Fitting a nanobody to a greasy patch ringed with charges

A hydrophobic patch surrounded by charged residues asks two things of a binder. It has to cover the greasy side chains, and it has to give the polar groups around them either a partner or continued access to water. That is the problem posed by this largely helical site on 3-demethylubiquinone-9 3-methyltransferase from Coriobacteriia.

The target sequence is: MRDNEHSQYQTVLPGDTGAPEYGELQHLVDGLFEDDPKRLVSKIDVLVRADIEGICGDLREVVDLLPGGRYTRRRLCDQMNSIITAHGWGYSYGTVY

The starting nanobody is: DVQLVESGGGLVQPGGSLRLSCAASGRTDSIFAMGWFRQAPGKEREFIGAILFESGIIYYALSEKGRFTISRDNSKNTLYLQMNSLRPEDTAVYYCAAITLSPGNPGKLIYYWGQGTLVTVSS

Structure prediction before any mutation:
């Protein structure tokens, strides 16, 4: 259940509901770095994983808009969060870390 | 184009093991990921797992954790699925997929599919 007891940077209030797909992008990011936190991933790696997992169309757009290149976890999250914020999606889908 | 040929399917008893192979040919240098999917009768196609070629990440659907292992031959072009502790609910046609970029639209992925190999788990 999404609420504020497990995060100090919730974008939704306790008892509020974001979109049903809230957390999908965080799951994607977690999976890319789970076994090697220092790995570099390319935009194509992110795109392929997003496509296989079938993330929703709004979150797929976040991936599609990533600049080309290779990313640390931090850089990937920063770029994704910039795109999320530009779309006003922090409430609906959350940000990633 | 990429061509995929699966092999290794067949009849196996519950608790048994099977190893599937998928040989890729054609424009294999364009492949960014390969994966395994399955489709049981009357069900939607279900993701099992994939390897991402650039990063080397292998990941699995949460439902299949622990019994199935994906590996790739270092000589390239062959993907494997090792299936252990098989159960009757694993009965399905198993498909290999290769994922490439569209030549005319590089943000769009194109999937190439094998014809599938049947795995039947039954006593």
């Amino acid at each position: 259940m999404r609420d504020n007891e497990h995060s100090q940077y919730q974008t939704v209030l306790p008892g509020d509901t974001g979109a049903p797909e809230y957390g999908e992008l965080q799951h994607l990011v977690d999976g890319l770095f789970e076994d090697d936190p220092k790995r570099l991933v390319s935009k194509i790696d992110v795109l392929v994983r997003a496509d296989i997992e079938g993330i929703c169309g709004d979150l797929r757009e976040v991936v599609d808009l990533l600049p080309g290149g290779r990313y640390t976890r931090r850089r990937l999250c920063d770029q994704m969060n910039s795109i999320i914020t530009a779309h006003g999606w922090g409430y609906s889908y959350g940000t990633v870390y | 184009d990429v061509q995929l040929v699966e092999s290794g399917g067949g009849l196996v008893q519950p608790g048994g093991s099977l190893r599937l192979s998928c040989a890729a040919s054609g424009r294999t240098d364009s492949i960014f990921a390969m994966g395994w999917f399955r489709q049981a009768p009357g069900k939607e196609r279900e993701f099992i797992g994939a390897i991402l070629f650039e990063s080397g990440i292998i990941y699995y659907a949460l439902s299949e954790k622990g019994r199935f292992t994906i590996s790739r031959d270092n000589s390239k072009n062959t993907l494997y699925l090792q299936m252990n502790s098989l159960r009757p609910e694993d009965t399905a046609v198993y498909y290999c997929a290769a994922i490439t970029l569209s030549p005319g639209n590089p943000g769009k992925l194109i999937y190439y599919w094998g014809q599938g190999t049947l795995v039947t788990v039954s006593s």

Every structure and outcome here is a computed prediction, and none comes from a lab measurement. Residues are numbered sequentially along each chain, not by an antibody scheme.

The target's I44, V48 and I52 form the patch, with K43, D45, R49 and D51 along the same helix. Each round makes a swap or two in the template, meaning the best nanobody so far, and only a variant that scores above the template replaces it.

Round 1 tries S55Y in CDR2, which is expected to hurt. The serine sits close enough to the target's D45 for a backbone hydrogen bond. With tyrosine, the nanobody cannot be placed reliably on the target, so its new contacts are unknown. A large ring may simply not fit at such a close approach.

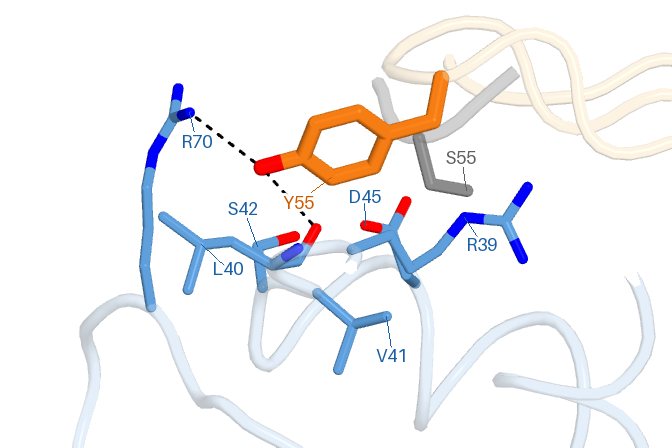
S55Y is shown with the old side chain in gray, the new one in orange, and target residues including S42, D45 and R70 in blue. Here and below, any dashes link polar atoms that lie close in one sampled model; the text goes by what most predictions agree on, which may be fewer bonds.

Round 2 makes I99V in CDR3 and scores below the template. The isoleucine rests against the target's V48 and I52, while the valine variant has no dependable binding geometry. Valine is only one carbon smaller, which suggests that reach toward the patch matters in this template.

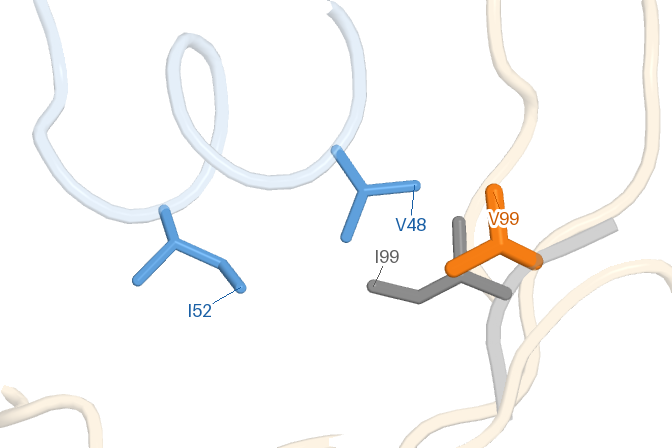
I99V is shown beside the target's V48 and I52.

Round 3 pairs E54H in CDR2 with Y111K in CDR3, a combination predicted to be harmful. The binder's E54 hydrogen bonds to the target's S42, though it lies near the like charge of D45. The binder's Y111 leans on the target's D51 and hydrogen bonds to it. Removing a repulsion and offering an aspartate a lysine look attractive on paper, but no trustworthy complex emerges, and neither swap can be blamed alone.

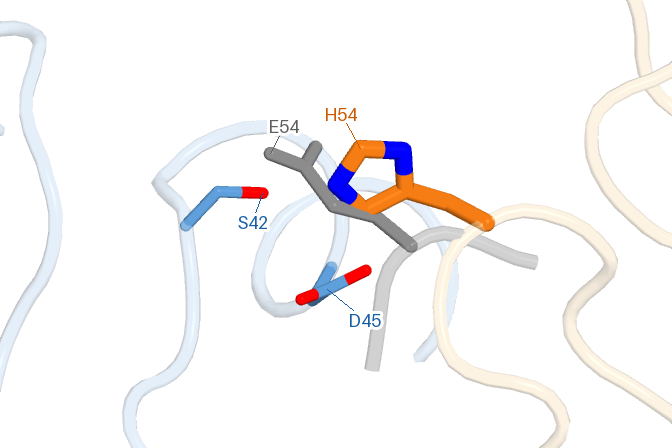
E54H is shown with the target's S42 and D45.

In round 4, L101F in CDR3 is expected to hurt. The leucine only grazes the target's I44, so a larger hydrophobic group might seem a way to close the gap. The variant's placement is uncertain, however. One possibility is that a rigid, flat ring is the wrong shape for this space.

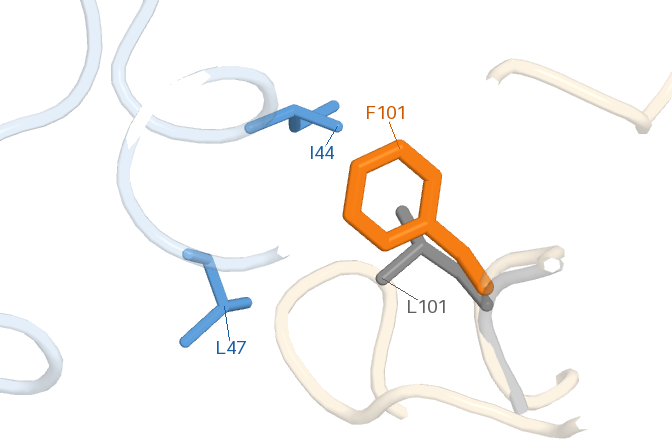
L101F is laid onto the earlier design's pose, next to the target's I44 and L47.

Round 5 tests S55K, which scores below the template. Lysine could in principle pair with the target's D45, the partner in serine's backbone hydrogen bond, but the variant finds no convincing way to sit on the target. With tyrosine and lysine both faring poorly, size is the likelier constraint.

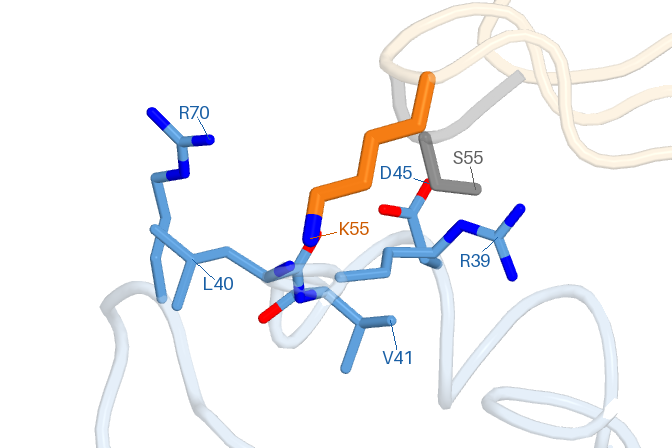
S55K is overlaid on the earlier design's pose, among target residues including R39, D45 and R70.

Round 6 introduces L101R and is predicted to be harmful. Leucine's light touch on the target's I44 gives way to a complex too uncertain to read. Arginine and phenylalanine differ greatly in chemistry, but both are larger than leucine, so this position may also have little room.

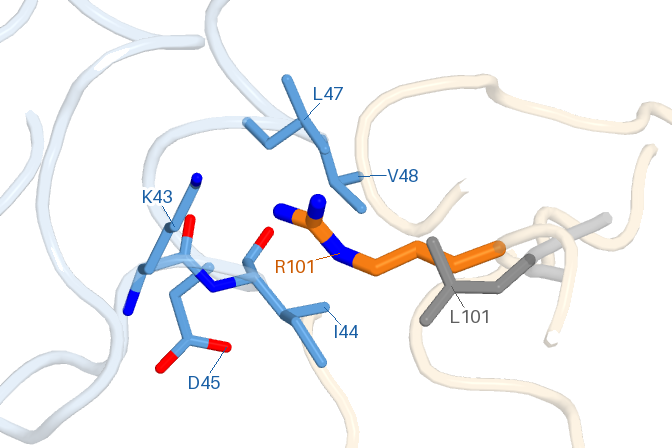
L101R is laid onto the earlier design's pose, with the target's K43, I44, D45, L47 and V48.

In round 7, G107Q in CDR3 scores about level with the template and is not kept. Glycine hardly reaches the target's L47 and R60. Glutamine makes a backbone hydrogen bond to R60, lies against the target's D64 and hydrogen bonds to its backbone. These contacts may only just repay the cost of ordering a flexible side chain and stripping away its water.

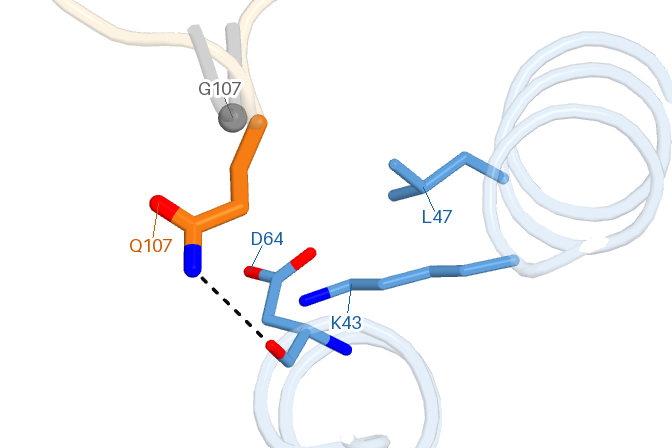
G107Q is shown with the target's K43, L47 and D64.

Round 8 makes F32V in CDR1, which is expected to help and becomes the template. Both side chains sit against the target's I44, so the smaller one preserves that contact. Elsewhere, the binder's E54 gains a salt bridge to the target's R70, and the binder's I99 loses contact with the target's V48. Trimming the ring plausibly lets the nanobody settle a little differently, with effects well beyond the swapped residue.

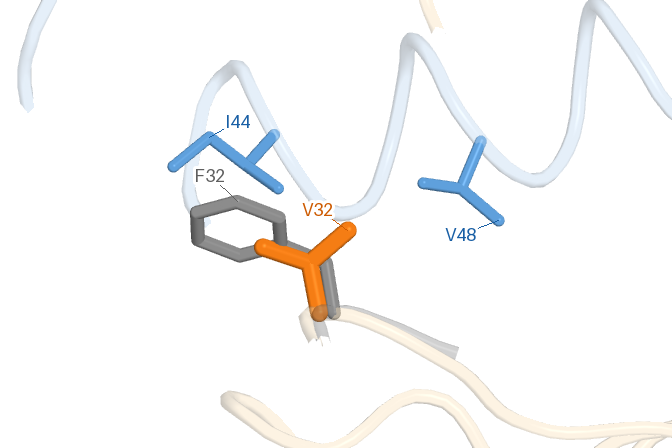
F32V is shown beside the target's I44 and V48.

Round 9 combines L101I with G107R and is predicted to be harmless but no better, so the template stays. The binder's L101 now rests on the target's I44, and isoleucine does the same. Where glycine skims the surface, arginine adds a salt bridge to the target's E61, a backbone hydrogen bond to R60 and contact with D64. The swaps could each be neutral or could cancel out. Either way, a new salt bridge does not guarantee a gain.

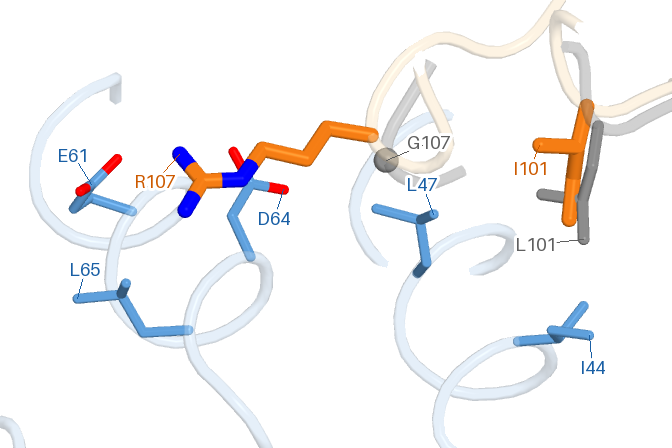
G107R and L101I are shown with the target's I44, L47, E61, D64 and L65.

Round 10 tries G107N, which scores above the template and is carried forward. In place of glycine's faint contacts, asparagine does what glutamine does: it forms a backbone hydrogen bond to the target's R60, lies against D64 and bonds to the D64 backbone. It also hydrogen bonds to the target's K43, which neither glutamine nor arginine manages. That bond, made by a shorter side chain with less freedom to lose, may explain the difference.

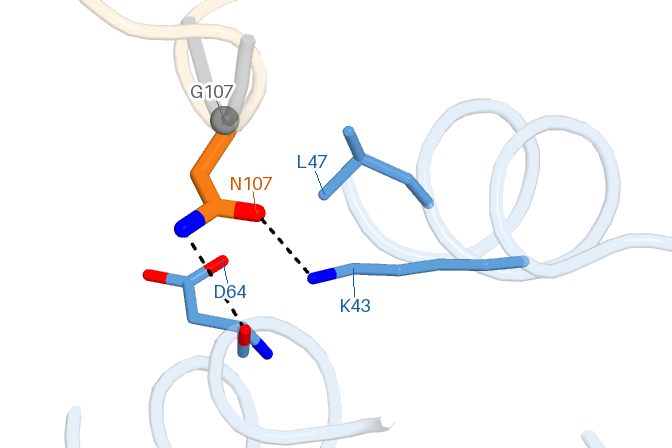
G107N is shown among the target's K43, L47 and D64.

In round 11, N107M is expected to hurt. Methionine keeps the backbone hydrogen bond to the target's R60 and still touches D64, but the bonds to K43 and the D64 backbone disappear. This supports the idea that asparagine's value lies in a well-placed amide more than in filling space.

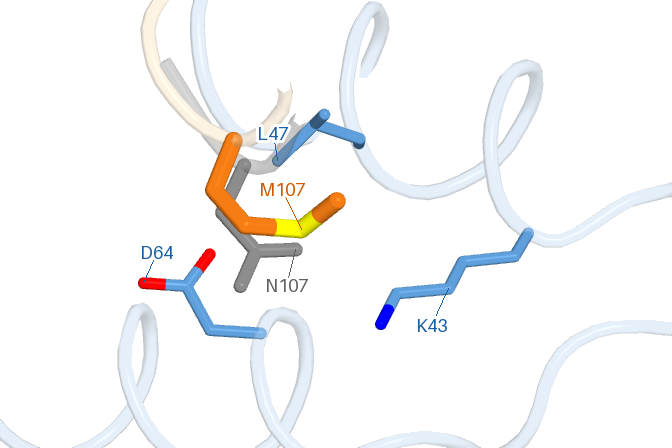
N107M is shown with the target's K43, L47 and D64.

Round 12 joins L52H in CDR2 with Y111N, and the pair scores below the template. Histidine keeps leucine's contacts with the target's D45 and V48, adds a hydrogen bond to D45 and reaches R49. The binder's V32 also picks up the target's V48. At position 111, though, the short asparagine loses tyrosine's hydrogen bond to the target's D51 and scarcely meets that residue. This loss could outweigh the gains, or burying histidine could carry its own cost.

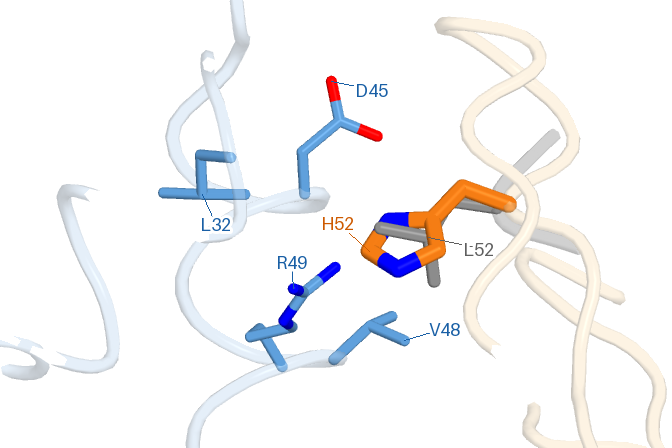
L52H is shown with the target's L32, D45, V48 and R49.

Round 13 makes Y59F in CDR2, a swap predicted to be helpful, and it enters the template. With or without its hydroxyl, the ring lies against the target's R49 and I52. Nearby, the binder's I57 regains contact with the target's L32, while the binder's E54 again sits near the negative charge of the target's D45. The contacts give no clear explanation, but partly burying a hydroxyl that has no partner on the target may be a cost that phenylalanine avoids.

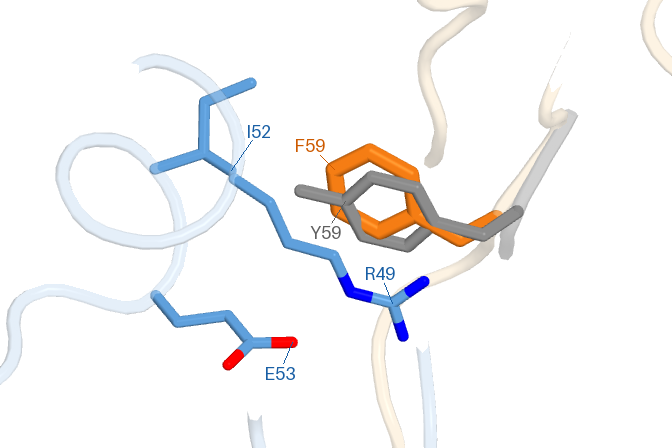
Y59F is shown beside the target's R49, I52 and E53.

In round 14, L52K is predicted to be harmful. Lysine covers the target's D45 and V48 as leucine does, and adds a hydrogen bond to the D45 backbone. However, the binder's I57 comes off the target's L32, and the binder's N107 loses its bond to the backbone of the target's D64. Together with the histidine variant, this hints that a polar group so near the greasy patch costs more than its hydrogen bond returns.

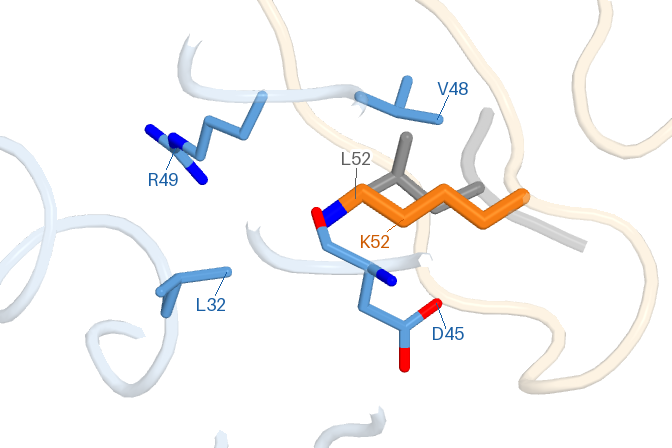
L52K is shown among the target's L32, D45, V48 and R49.

Round 15 tests F59P, which scores far below the template. Phenylalanine spans the target's R49 and I52, whereas proline only brushes R49. The losses extend to CDR3, where the binder's I99 parts from the target's I52 and the binder's L109 from the target's L47. Proline removes a broad hydrophobic surface and, lacking a backbone NH, may also distort the strand that carries it.

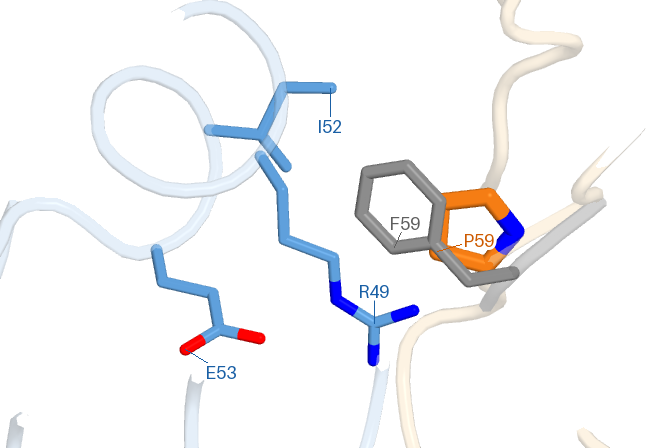
F59P is shown with the target's R49, I52 and E53.

Round 16 introduces A33Y in CDR1 and is expected to hurt badly. Alanine fits directly against the target's V48. Tyrosine still touches V48 and also contacts and hydrogen bonds to the target's D45, but the whole nanobody shifts. The binder's L52 leaves V48, and the binder's E54 loses its bond to the target's S42 while moving away from D45. The ring probably acts as a wedge where a methyl group fits.

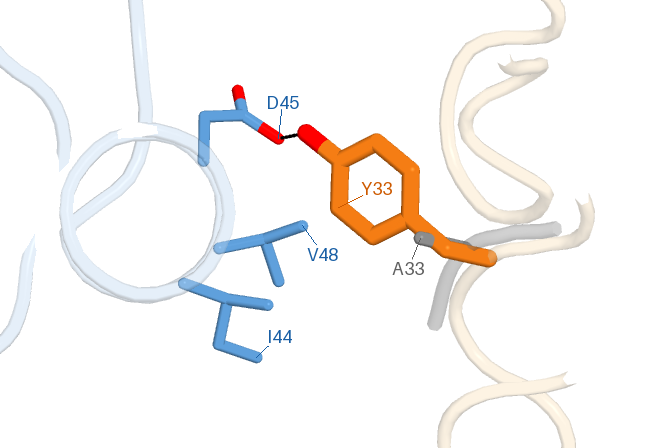
A33Y is shown beside the target's I44, D45 and V48.

Round 17 combines L52V and I57Y in CDR2, scores above the template and replaces it. Valine keeps leucine's contact with the target's V48 but gives up D45. Tyrosine retains isoleucine's contacts with the target's L32 and R39, extends over D45 and hydrogen bonds to R49. The binder's F59 now reaches the target's V48, while the binder's I99 loses the target's I52. The binder's E54 sheds both its bond to the target's S42 and its unfavorable closeness to D45. The smaller residue may make room for the larger, but neither swap is tested alone, so the credit belongs to the pair.

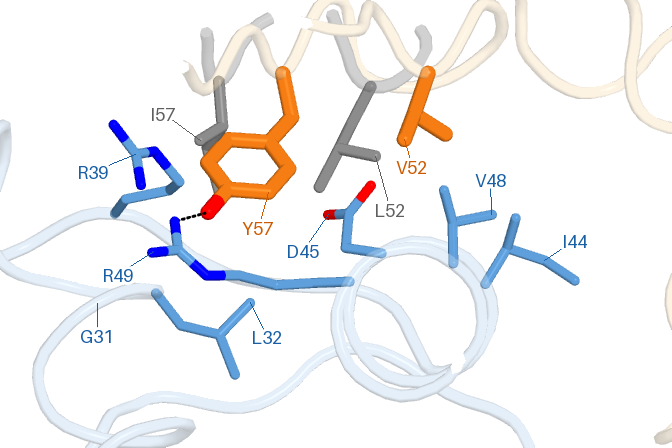
I57Y and L52V are shown with target residues including L32, R39, D45, V48 and R49.

The best design of the series is the round 17 variant, which carries F32V, L52V, I57Y, Y59F and N in place of G at position 107. It scores far above the starting nanobody, and its interface is predicted with confidence.

Its sequence is: DVQLVESGGGLVQPGGSLRLSCAASGRTDSIVAMGWFRQAPGKEREFIGAIVFESGYIFYALSEKGRFTISRDNSKNTLYLQMNSLRPEDTAVYYCAAITLSPGNPNKLIYYWGQGTLVTVSS

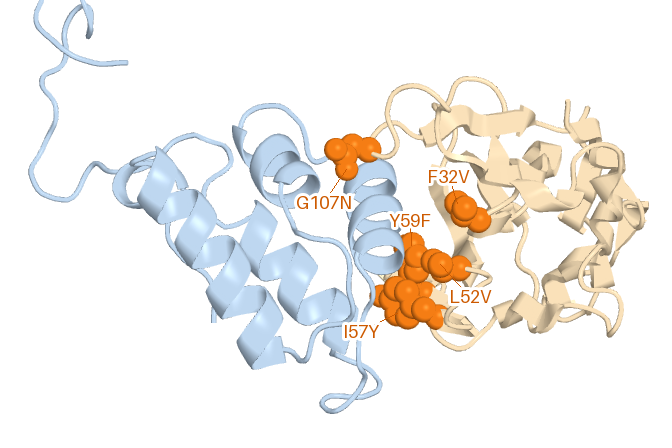
The whole final complex is shown with the target in pale blue, the binder in pale orange, and the side chains that differ from the start as orange spheres.

For this target, the predictions favor close-fitting nonpolar side chains over the central patch. The binder's V32 and L101 cover the target's I44, its A33 and V52 meet the target's V48, and its framework F47 meets the target's I52. A plain aromatic ring at binder position 59 spans the target's V48, R49 and I52, while the binder's L109 lies across V48 and D51.

Around the rim, they favor neutral hydrogen bonding groups of suitable length: the binder's S55 for the target's D45, Y57 for R49, Y111 for D51, and N107 for K43, R60 and the D64 backbone. The binder's framework K65 adds a salt bridge to the target's E34.

The predictions argue against bulky replacements at binder positions 33, 55 and 101, a charge at 52, proline at 59, a nonpolar substitute for the amide at 107 and, at least in the starting design, a shorter side chain at 99. Although the site is rich in acidic residues, no variant with an added lysine or arginine scores above its template. The favored polar contacts are those that fit around a well-covered hydrophobic center.